The target was an acylphosphatase from Bdellovibrionota, a small enzyme of the family that hydrolyses acyl phosphates. The site in question lay along one face of a helix and the beta strands beside it.

Target sequence: MLQMTLIIKGKVQRVGFRYSVVDFVHSEKLPIVGHVRNMPDGSVHVIAQGDIEALKELHRFCTKGPPRAEVREVEQDLIQINKAEFSDFVVLAD

The binder was a 112-residue nanobody (VHH), starting from this sequence: EVQLVESGGGLVQAGGSLRLSCVASGISVKNYFLAWYRQPPGNERDWVATIFFNIIKYADSVKGRFTVSRDNAKNTLYLQMNSLEPEDTATYYCWDDYNKIWGQGTLVTVSS

Structure prediction before any mutation:
Amino acid sequence: MLQMTLIIKGKVQRVGFRYSVVDFVHSEKLPIVGHVRNMPDGSVHVIAQGDIEALKELHRFCTKGPPRAEVREVEQDLIQINKAEFSDFVVLAD
Amino acid sequence: EVQLVESGGGLVQAGGSLRLSCVASGISVKNYFLAWYRQPPGNERDWVATIFFNIIKYADSVKGRFTVSRDNAKNTLYLQMNSLEPEDTATYYCWDDYNKIWGQGTLVTVSS
């Protein structure tokens, strides 16, 4: 099982980014758990846990973002983990 | 507009080496799911290698001889090909799996 961490920079807050990520995970029925949140520096932070094929699809979505977003940079990391540490994929409050 | 431009192909004798380059524009090679494919004359395209994050996979026929790497500053994906065999003769393509885009290809000819 893998954990993907993304720090998404650009025009990415107040454009529906967080909710579009959660909607994508649920509507595509991706077997991914974790969360998405806004950070004080204006970035969006994603922690996602799942198999490589599901994480690839989420990563592809996040490099573009929703129509109103302008993704300028994505900092990313991928690590091996033993087990899922979350029960769903949700927006975390600020 | 995503573009992939391969270069570095040529004529080489068996046992020789070549390094292929794939220069990307419109995407970042550090972030994308990228691959090398090859098409031998008169045949279909065969998978050679894939790179995603820090995960690199190779076809069995090239393991130990070919190495994928990238230079993020030049936005370039590389294929180092060593111990070349006549069976490696093909047009080599770079592939962007996210946008479903091929490069134009670069021809490698390995003579015996």
């Amino acid at each position: 099982m893998l954990q993907m961490t993304l720090i998404i920079k650009g025009k990415v807050q107040r454009v529906g980014f967080r909710y579009s990520v959660v909607d994508f995970v649920h509507s595509e029925k991706l077997p991914i758990v974790g969360h998405v949140r806004n950070m004080p520096d204006g970035s969006v932070h994603v922690i996602a846990q799942g198999d490589i094929e599901a994480l690839k699809e989420l990563h592809r979505f996040c490099t573009k973002g929703p129509p109103r977003a302008e993704v300028r940079e994505v900092e990313q990391d991928l690590i091996q983990i033993n087990k899922a540490e979350f029960s769903d994929f949700v927006v975390l409050a600020d | 507009e995503v573009q992939l431009v391969e270069s570095g192909g040529g004529l080489v004798q068996a046992g020789g080496s070549l390094r292929l380059s794939c220069v990307a524009s419109g995407i970042s090679v550090k972030n994308y799911f990228l691959a090398w494919y090859r098409q031998p004359p008169g045949n279909e395209r065969d998978w050679v290698a894939t790179i995603f994050f820090n995960i690199i996979k190779y076809a069995d026929s090239v393991k130990g001889r070919f190495t994928v790497s990238r230079d993020n500053a030049k936005n370039t994906l590389y294929l180092q090909m060593n111990s070349l065999e006549p069976e490696d003769t093909a047009t080599y393509y770079c592939w962007d799996d996210y946008n479903k885009i091929w490069g134009q290809g670069t021809l490698v000819t390995v003579s015996s």

All structures and binding effects here came from computation, not from experiments. Residues are numbered sequentially along each chain, not by an antibody scheme. Each round mutated the best design so far and was judged against it.

Round 1 made K57L in CDR2, and the predicted effect was positive. The starting nanobody could not be placed on the target with any confidence, whereas the mutant could, although its Leu57 only grazed target Ile52. So slight a contact hardly explains the gain; removing a charge near a hydrophobic patch may have mattered more. The mutation was kept.

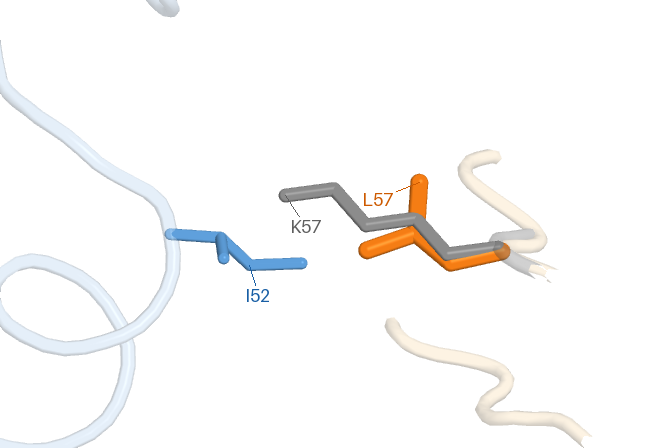
K57L near target Ile52, with the old binder laid onto the new pose; in close-ups the old side chain is gray, the new one orange and target residues blue. These views use one predicted model apiece and draw its polar contacts as dashes; the discussion ignores those that don't recur across predictions.

Round 2 tried I55S, also in CDR2, with a strongly negative predicted effect. Binder Ile55 had rested against Leu2 and Leu78 on the target's strands, and with serine there was no longer a reliable binding mode. A small polar side chain probably could not cover those leucines. Ile55 stayed.

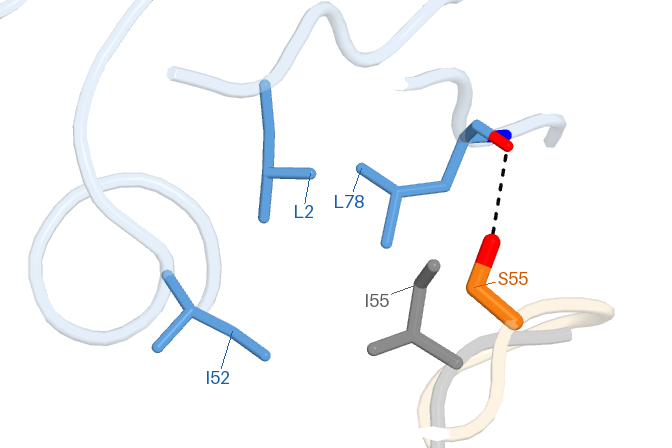
I55S with target Leu2, Ile52 and Leu78.

In round 3 the mutation was D97R in CDR3, and its predicted effect was strongly negative. Binder Asp97 had lain against Lys56 of the target helix and formed a salt bridge with it, despite the like charge of target Glu57 nearby. The arginine variant had no dependable placement, plausibly because attraction to the lysine had become repulsion. It was dropped.

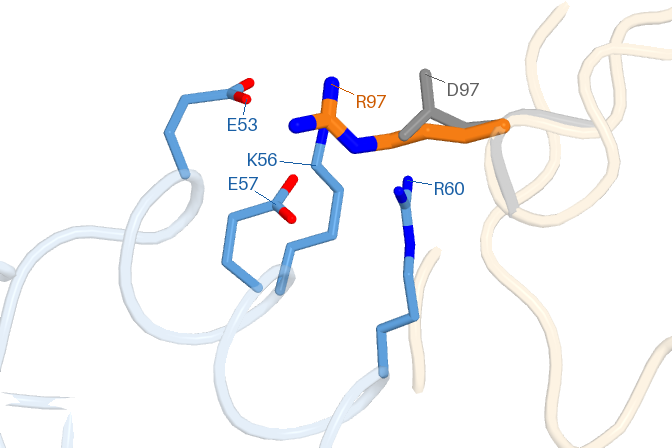
D97R laid onto the earlier design's pose, with target Glu53, Lys56, Glu57 and Arg60.

For I55Y, in round 4, the predicted effect was positive. The tyrosine retained the isoleucine's contacts with target Leu2 and Leu78 and also reached target Ile52 on the helix. Taken with the serine result, this suggested that the position benefited from nonpolar surface against all this aliphatic patch could offer. Tyr55 was carried forward.

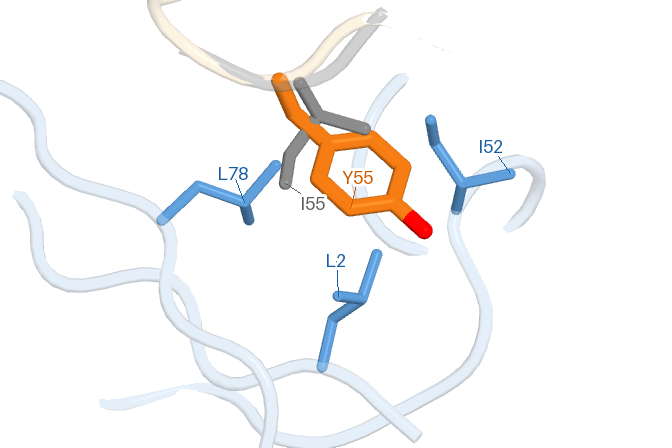
I55Y among target Leu2, Ile52 and Leu78.

Round 5 introduced F53I in CDR2, and the predicted effect was strongly positive. Binder Phe53 had touched target Met4, His59, Gln76 and Asp77. Isoleucine held on to these and added target Leu78, while the neighbouring binder Phe52 gained contact with target Leu55. The compact, branched side chain probably fitted better between helix and strand, letting the loop settle. It joined the best design so far.

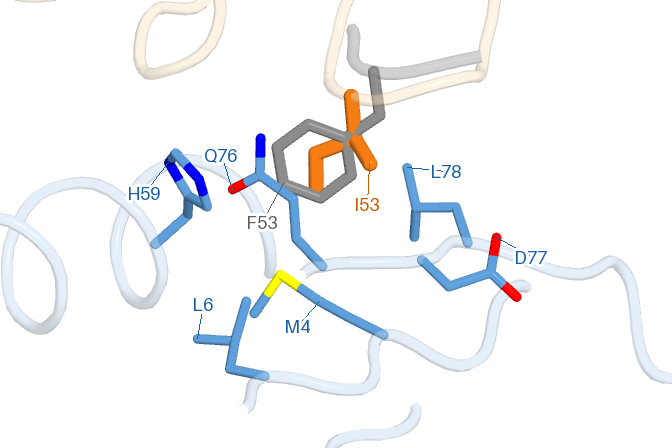
F53I with target Met4, Leu6, His59, Gln76, Asp77 and Leu78.

N31L in CDR1 came in round 6 and had a positive predicted effect. Binder Asn31 had only brushed target His59, Thr63 and Gln76, whereas leucine sat against target Val74. Exchanging marginal contacts for a hydrophobic one was the likely benefit, and Leu31 was retained.

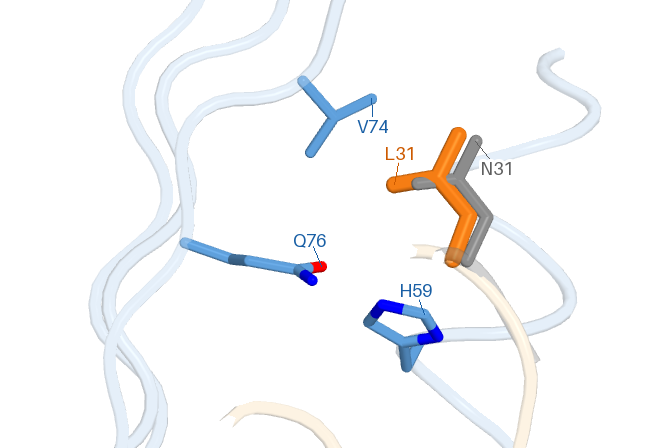
N31L beside target His59, Val74 and Gln76.

Round 7 tested D97Y, for which the predicted effect was strongly negative. The aspartate's salt bridge to target Lys56 disappeared, and the tyrosine scarcely reached that lysine. Binder Phe33 also lost contact with target Ile52. An aromatic ring seemed a poor substitute for the charge pair, so Asp97 remained.

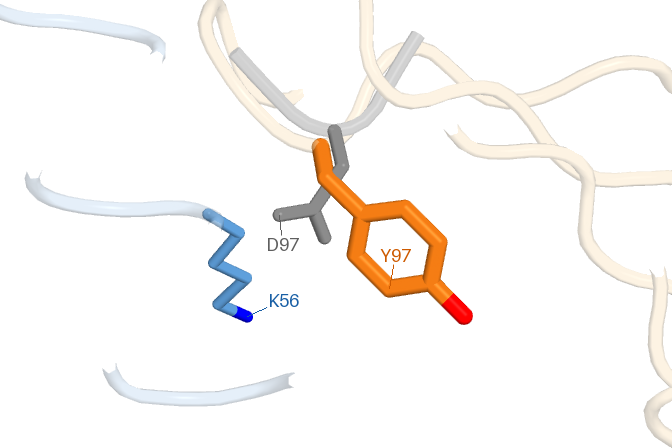
D97Y next to target Lys56.

Round 8 made Y98L in CDR3, and the predicted effect was large and negative. Binder Tyr98 had lain across target Lys56, His59 and Arg60, hydrogen bonding to the Lys56 backbone, to His59 and, through its own backbone, to Arg60. Leucine touched target Arg60 and Thr63 but made none of those bonds.

The whole nanobody shifted as well. Binder Tyr32 gained contact with target Gln76, but binder Lys30 lost its backbone hydrogen bond to that residue, and binder Leu31 and Phe33 came away from target Val74 and Ile52, respectively. Binder Lys100 ended up near the like charge of target Arg60. The tyrosine apparently helped set the binding orientation, and it was left in place.

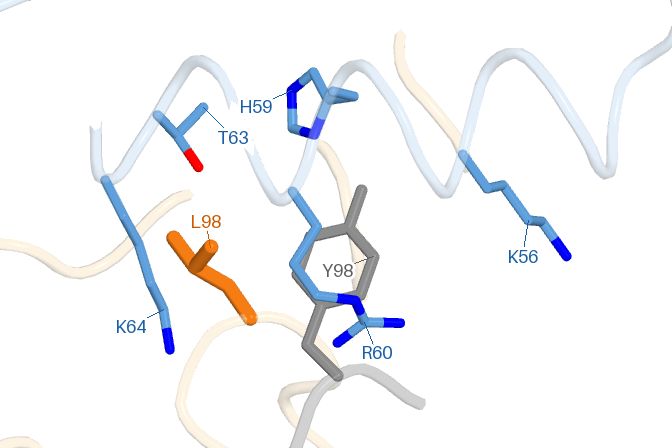
Y98L with target Lys56, His59, Arg60, Thr63 and Lys64.

Round 9 combined Y55L in CDR2 with N99D in CDR3, and together their predicted effect was positive. Binder Leu55 kept the tyrosine's contacts with target Ile52 and Leu78 but gave up target Leu2. Neither asparagine nor aspartate at binder position 99 touched the target consistently. The contacts did not explain the gain, and neither mutation could be credited alone. Both were carried forward.

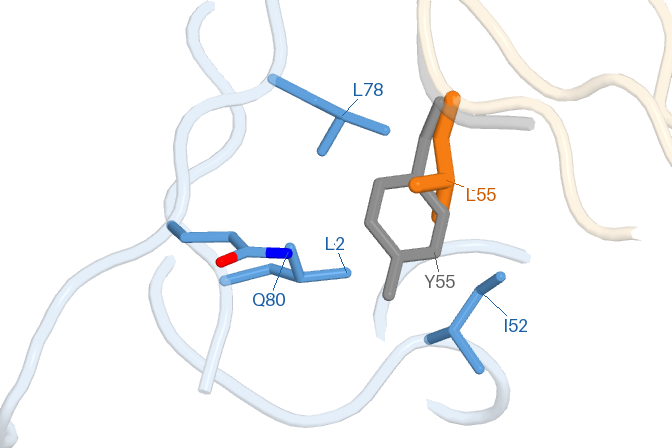
Y55L with target Leu2, Ile52, Leu78 and Gln80.

With Y98I in round 10, the predicted effect was strongly negative. Isoleucine still leaned on target Lys56 and Arg60, but the tyrosine's hydrogen bonds were gone. Like charges also drew together: binder Asp97 with target Glu53, and binder Lys100 with target Lys56. Nonpolar contact alone seemed insufficient here, and the variant was discarded.

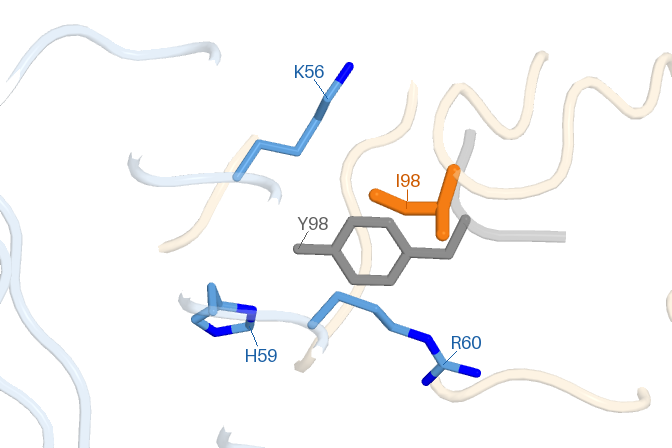
Y98I beside target Lys56, His59 and Arg60.

Round 11 tried I53L, which had a negative predicted effect. Leucine preserved the contacts with target Met4, His59, Gln76 and Leu78 but lost target Asp77. The two side chains are isomers, so the difference probably came from shape, with isoleucine branching closer to the backbone. Ile53 stayed.

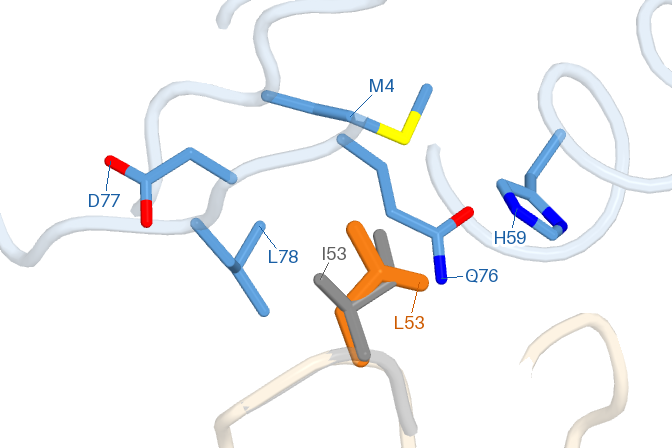
I53L among target Met4, His59, Gln76, Asp77 and Leu78.

In round 12, F52G in CDR2 gave a strongly negative predicted effect. Binder Phe52 had spanned target Ile52, Leu55, Lys56 and His59 on the helix and Leu78 on the strand. With glycine, no convincing complex emerged. Removing the ring presumably emptied the middle of the interface and may also have loosened the loop. Phe52 was retained.

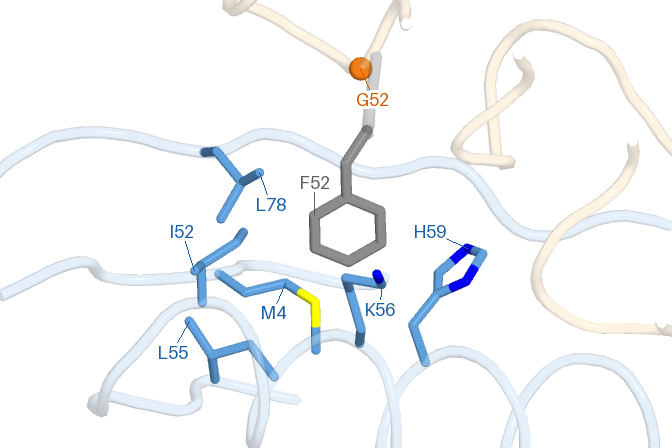
F52G with target Met4, Ile52, Leu55, Lys56, His59 and Leu78.

Round 13 brought Y98E, and the predicted effect was strongly negative. Glutamate might have seemed a natural partner for target Lys56 and Arg60, but it merely touched Arg60, with no salt bridge and none of the tyrosine's hydrogen bonds. Binder Leu31 gained a backbone hydrogen bond to target His59, while binder Lys100 approached the like charge of target Lys56. Complementary charge apparently could not replace the ring and its hydroxyl, so Tyr98 stayed.

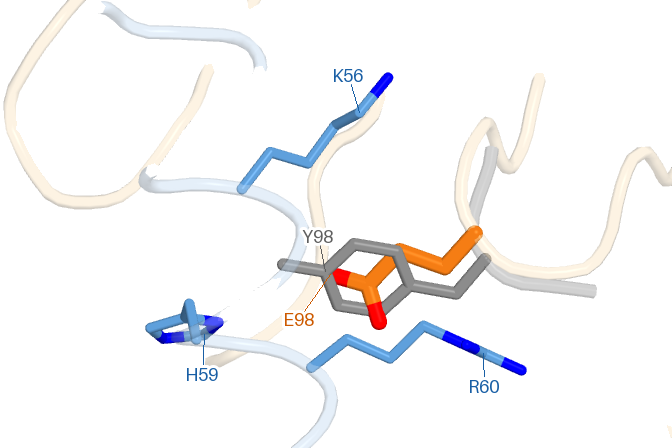
Y98E near target Lys56, His59 and Arg60.

The predicted effect of D99R, in round 14, was negative. Neither residue made a lasting contact with the target, although binder Leu55 lost touch with target Leu78 elsewhere. Direct contacts at position 99 offered no explanation; extra positive charge near a helix bearing lysines and arginine was one possibility. Asp99 was kept.

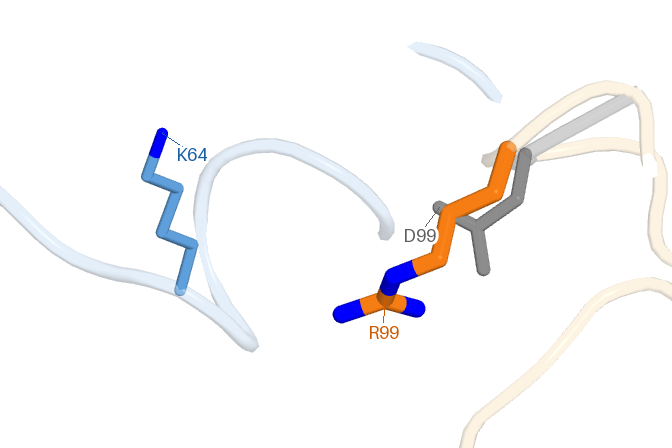
D99R with target Lys64.

Round 15 made F33A in CDR1, and the predicted effect was roughly neutral. Binder Phe33 had touched target Ile52 and Lys56, and alanine kept only Lys56. Binder Asp97 lost its close packing against that lysine and came near the like charge of target Glu53. On the other hand, binder Leu31 reached target Thr63 and binder Asp99 formed a salt bridge with target Arg60. These changes may have cancelled out, and the best design so far kept Phe33.

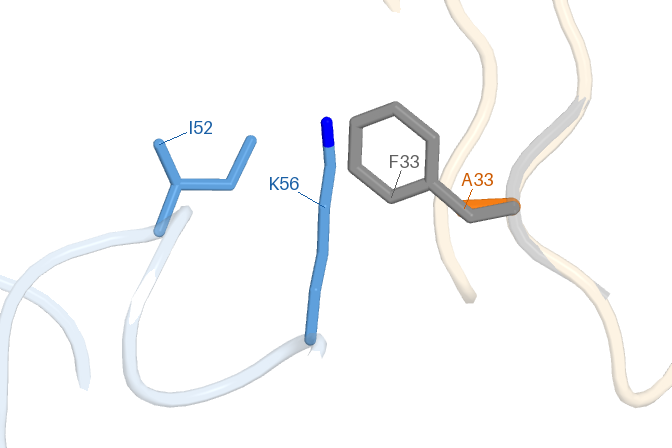
F33A beside target Ile52 and Lys56.

Round 16 tested I53Y, with a large negative predicted effect. Tyrosine hydrogen bonded to the backbone of target Gln76 and still touched Gln76 and Asp77, but it lost the isoleucine's contacts with target Met4, His59 and Leu78. Binder Phe52 also parted from target Leu55. As with the original phenylalanine, the ring was probably too bulky for this space, and the mutation was dropped.

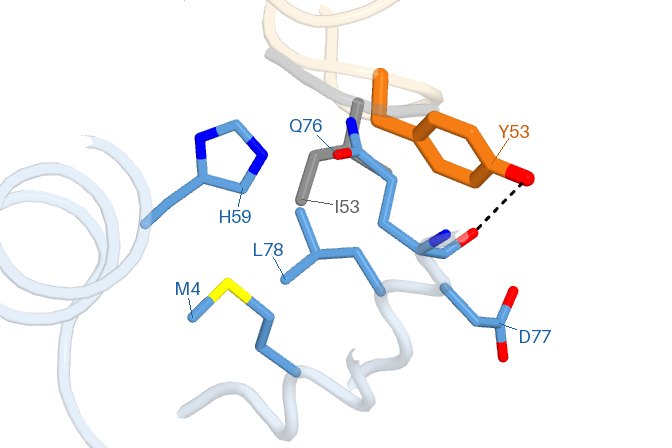
I53Y with target Met4, His59, Gln76, Asp77 and Leu78.

For I53A in round 17, the predicted effect was strongly negative. Alanine reached only target Gln76 and Leu78, leaving Met4, His59 and Asp77 behind. Binder Phe52 again lost target Leu55, and binder Asp97 moved near the like charge of target Glu57. A methyl group seemed too small to fill the space, so Ile53 remained.

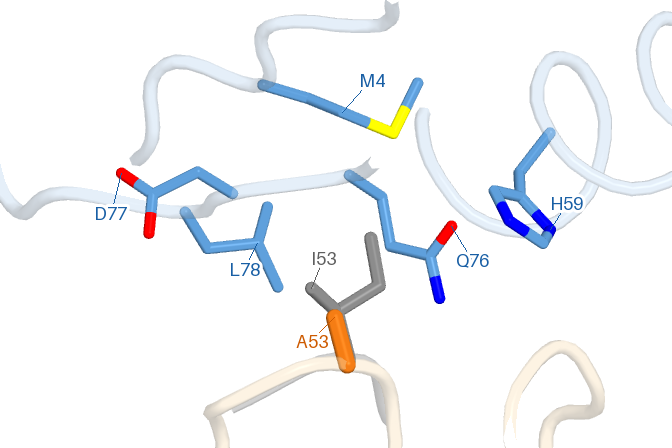
I53A among target Met4, His59, Gln76, Asp77 and Leu78.

Round 18 paired F52V with Y98E, and the predicted effect was strongly negative. Without the broad packing of binder Phe52 and the hydrogen bonds of binder Tyr98 to the helix, the nanobody could not be reliably positioned. Y98E had already been very costly alone, so the valine's share could not be separated out. Neither mutation was kept.

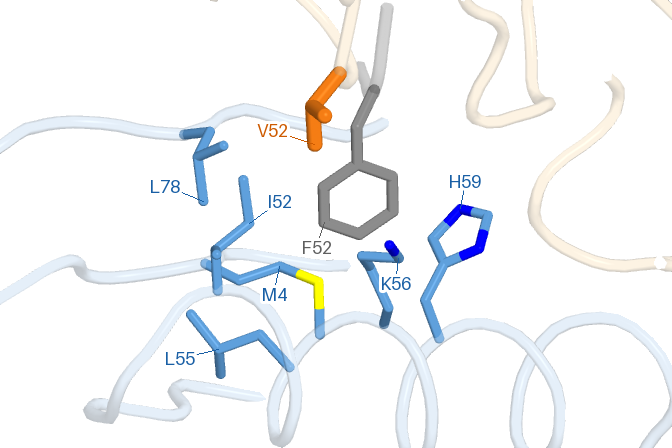
F52V with target Met4, Ile52, Leu55, Lys56, His59 and Leu78.

In round 19, D97H had a negative predicted effect. Histidine still lay against target Lys56, but a hydrogen bond replaced the salt bridge. Binder Leu31 gained target Thr63 and binder Asp99 paired with target Arg60, while binder Phe52 lost target Leu55. Keeping a polar link to the lysine may explain why histidine cost less than arginine or tyrosine had. Asp97 stayed.

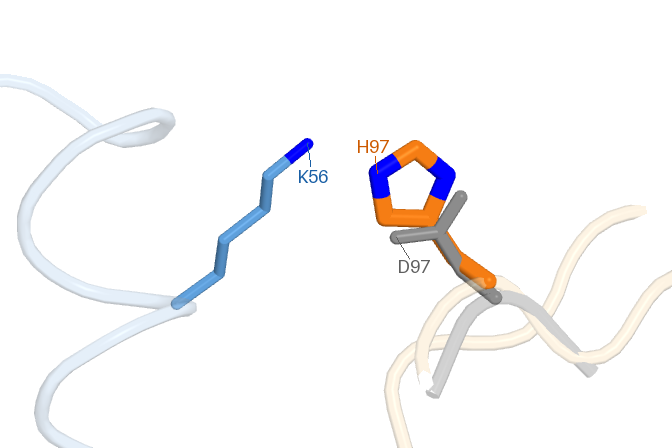
D97H next to target Lys56.

The best design overall was therefore the one from round 9, carrying N31L, F53I, I55L, K57L and N99D relative to the start. Its predicted binding was far better than the starting nanobody's, and its interface was modelled with confidence.

Final sequence: EVQLVESGGGLVQAGGSLRLSCVASGISVKLYFLAWYRQPPGNERDWVATIFINLILYADSVKGRFTVSRDNAKNTLYLQMNSLEPEDTATYYCWDDYDKIWGQGTLVTVSS

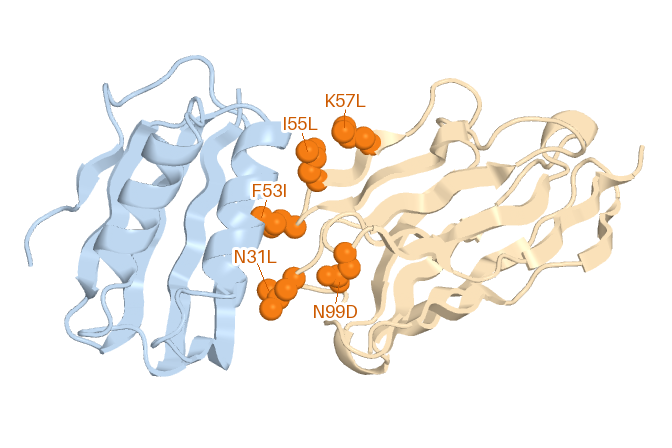
The whole final complex, with the target pale blue, the binder pale orange and side chains that differ from the start as orange spheres.

Taken together, the predictions favored a hydrophobic CDR2 seated between the target's helix and strands. That meant phenylalanine at binder position 52, isoleucine at 53, and a sizeable, largely nonpolar residue such as leucine or tyrosine at 55 to cover target Ile52 and Leu78. Binder Asn54, never varied, added hydrogen bonds to target Asp77 and the Leu78 backbone. At the edges, leucine was preferred to the original residues at binder positions 31 and 57, the backbone of binder Lys30 bonded to target Gln76, and the ring of binder Phe33 appeared dispensable.

Along the charged part of the helix, the predictions favored specific polar partners in CDR3: aspartate at 97 for the salt bridge to target Lys56, and tyrosine at 98 for packing and hydrogen bonds around target Lys56, His59 and Arg60. The choices they advised against in the binder were glycine at 52, an aromatic ring or alanine at 53 (even leucine lost ground), serine at 55, arginine at 97 or 99, other losses of the acid at 97, and aliphatic or acidic replacements for Tyr98.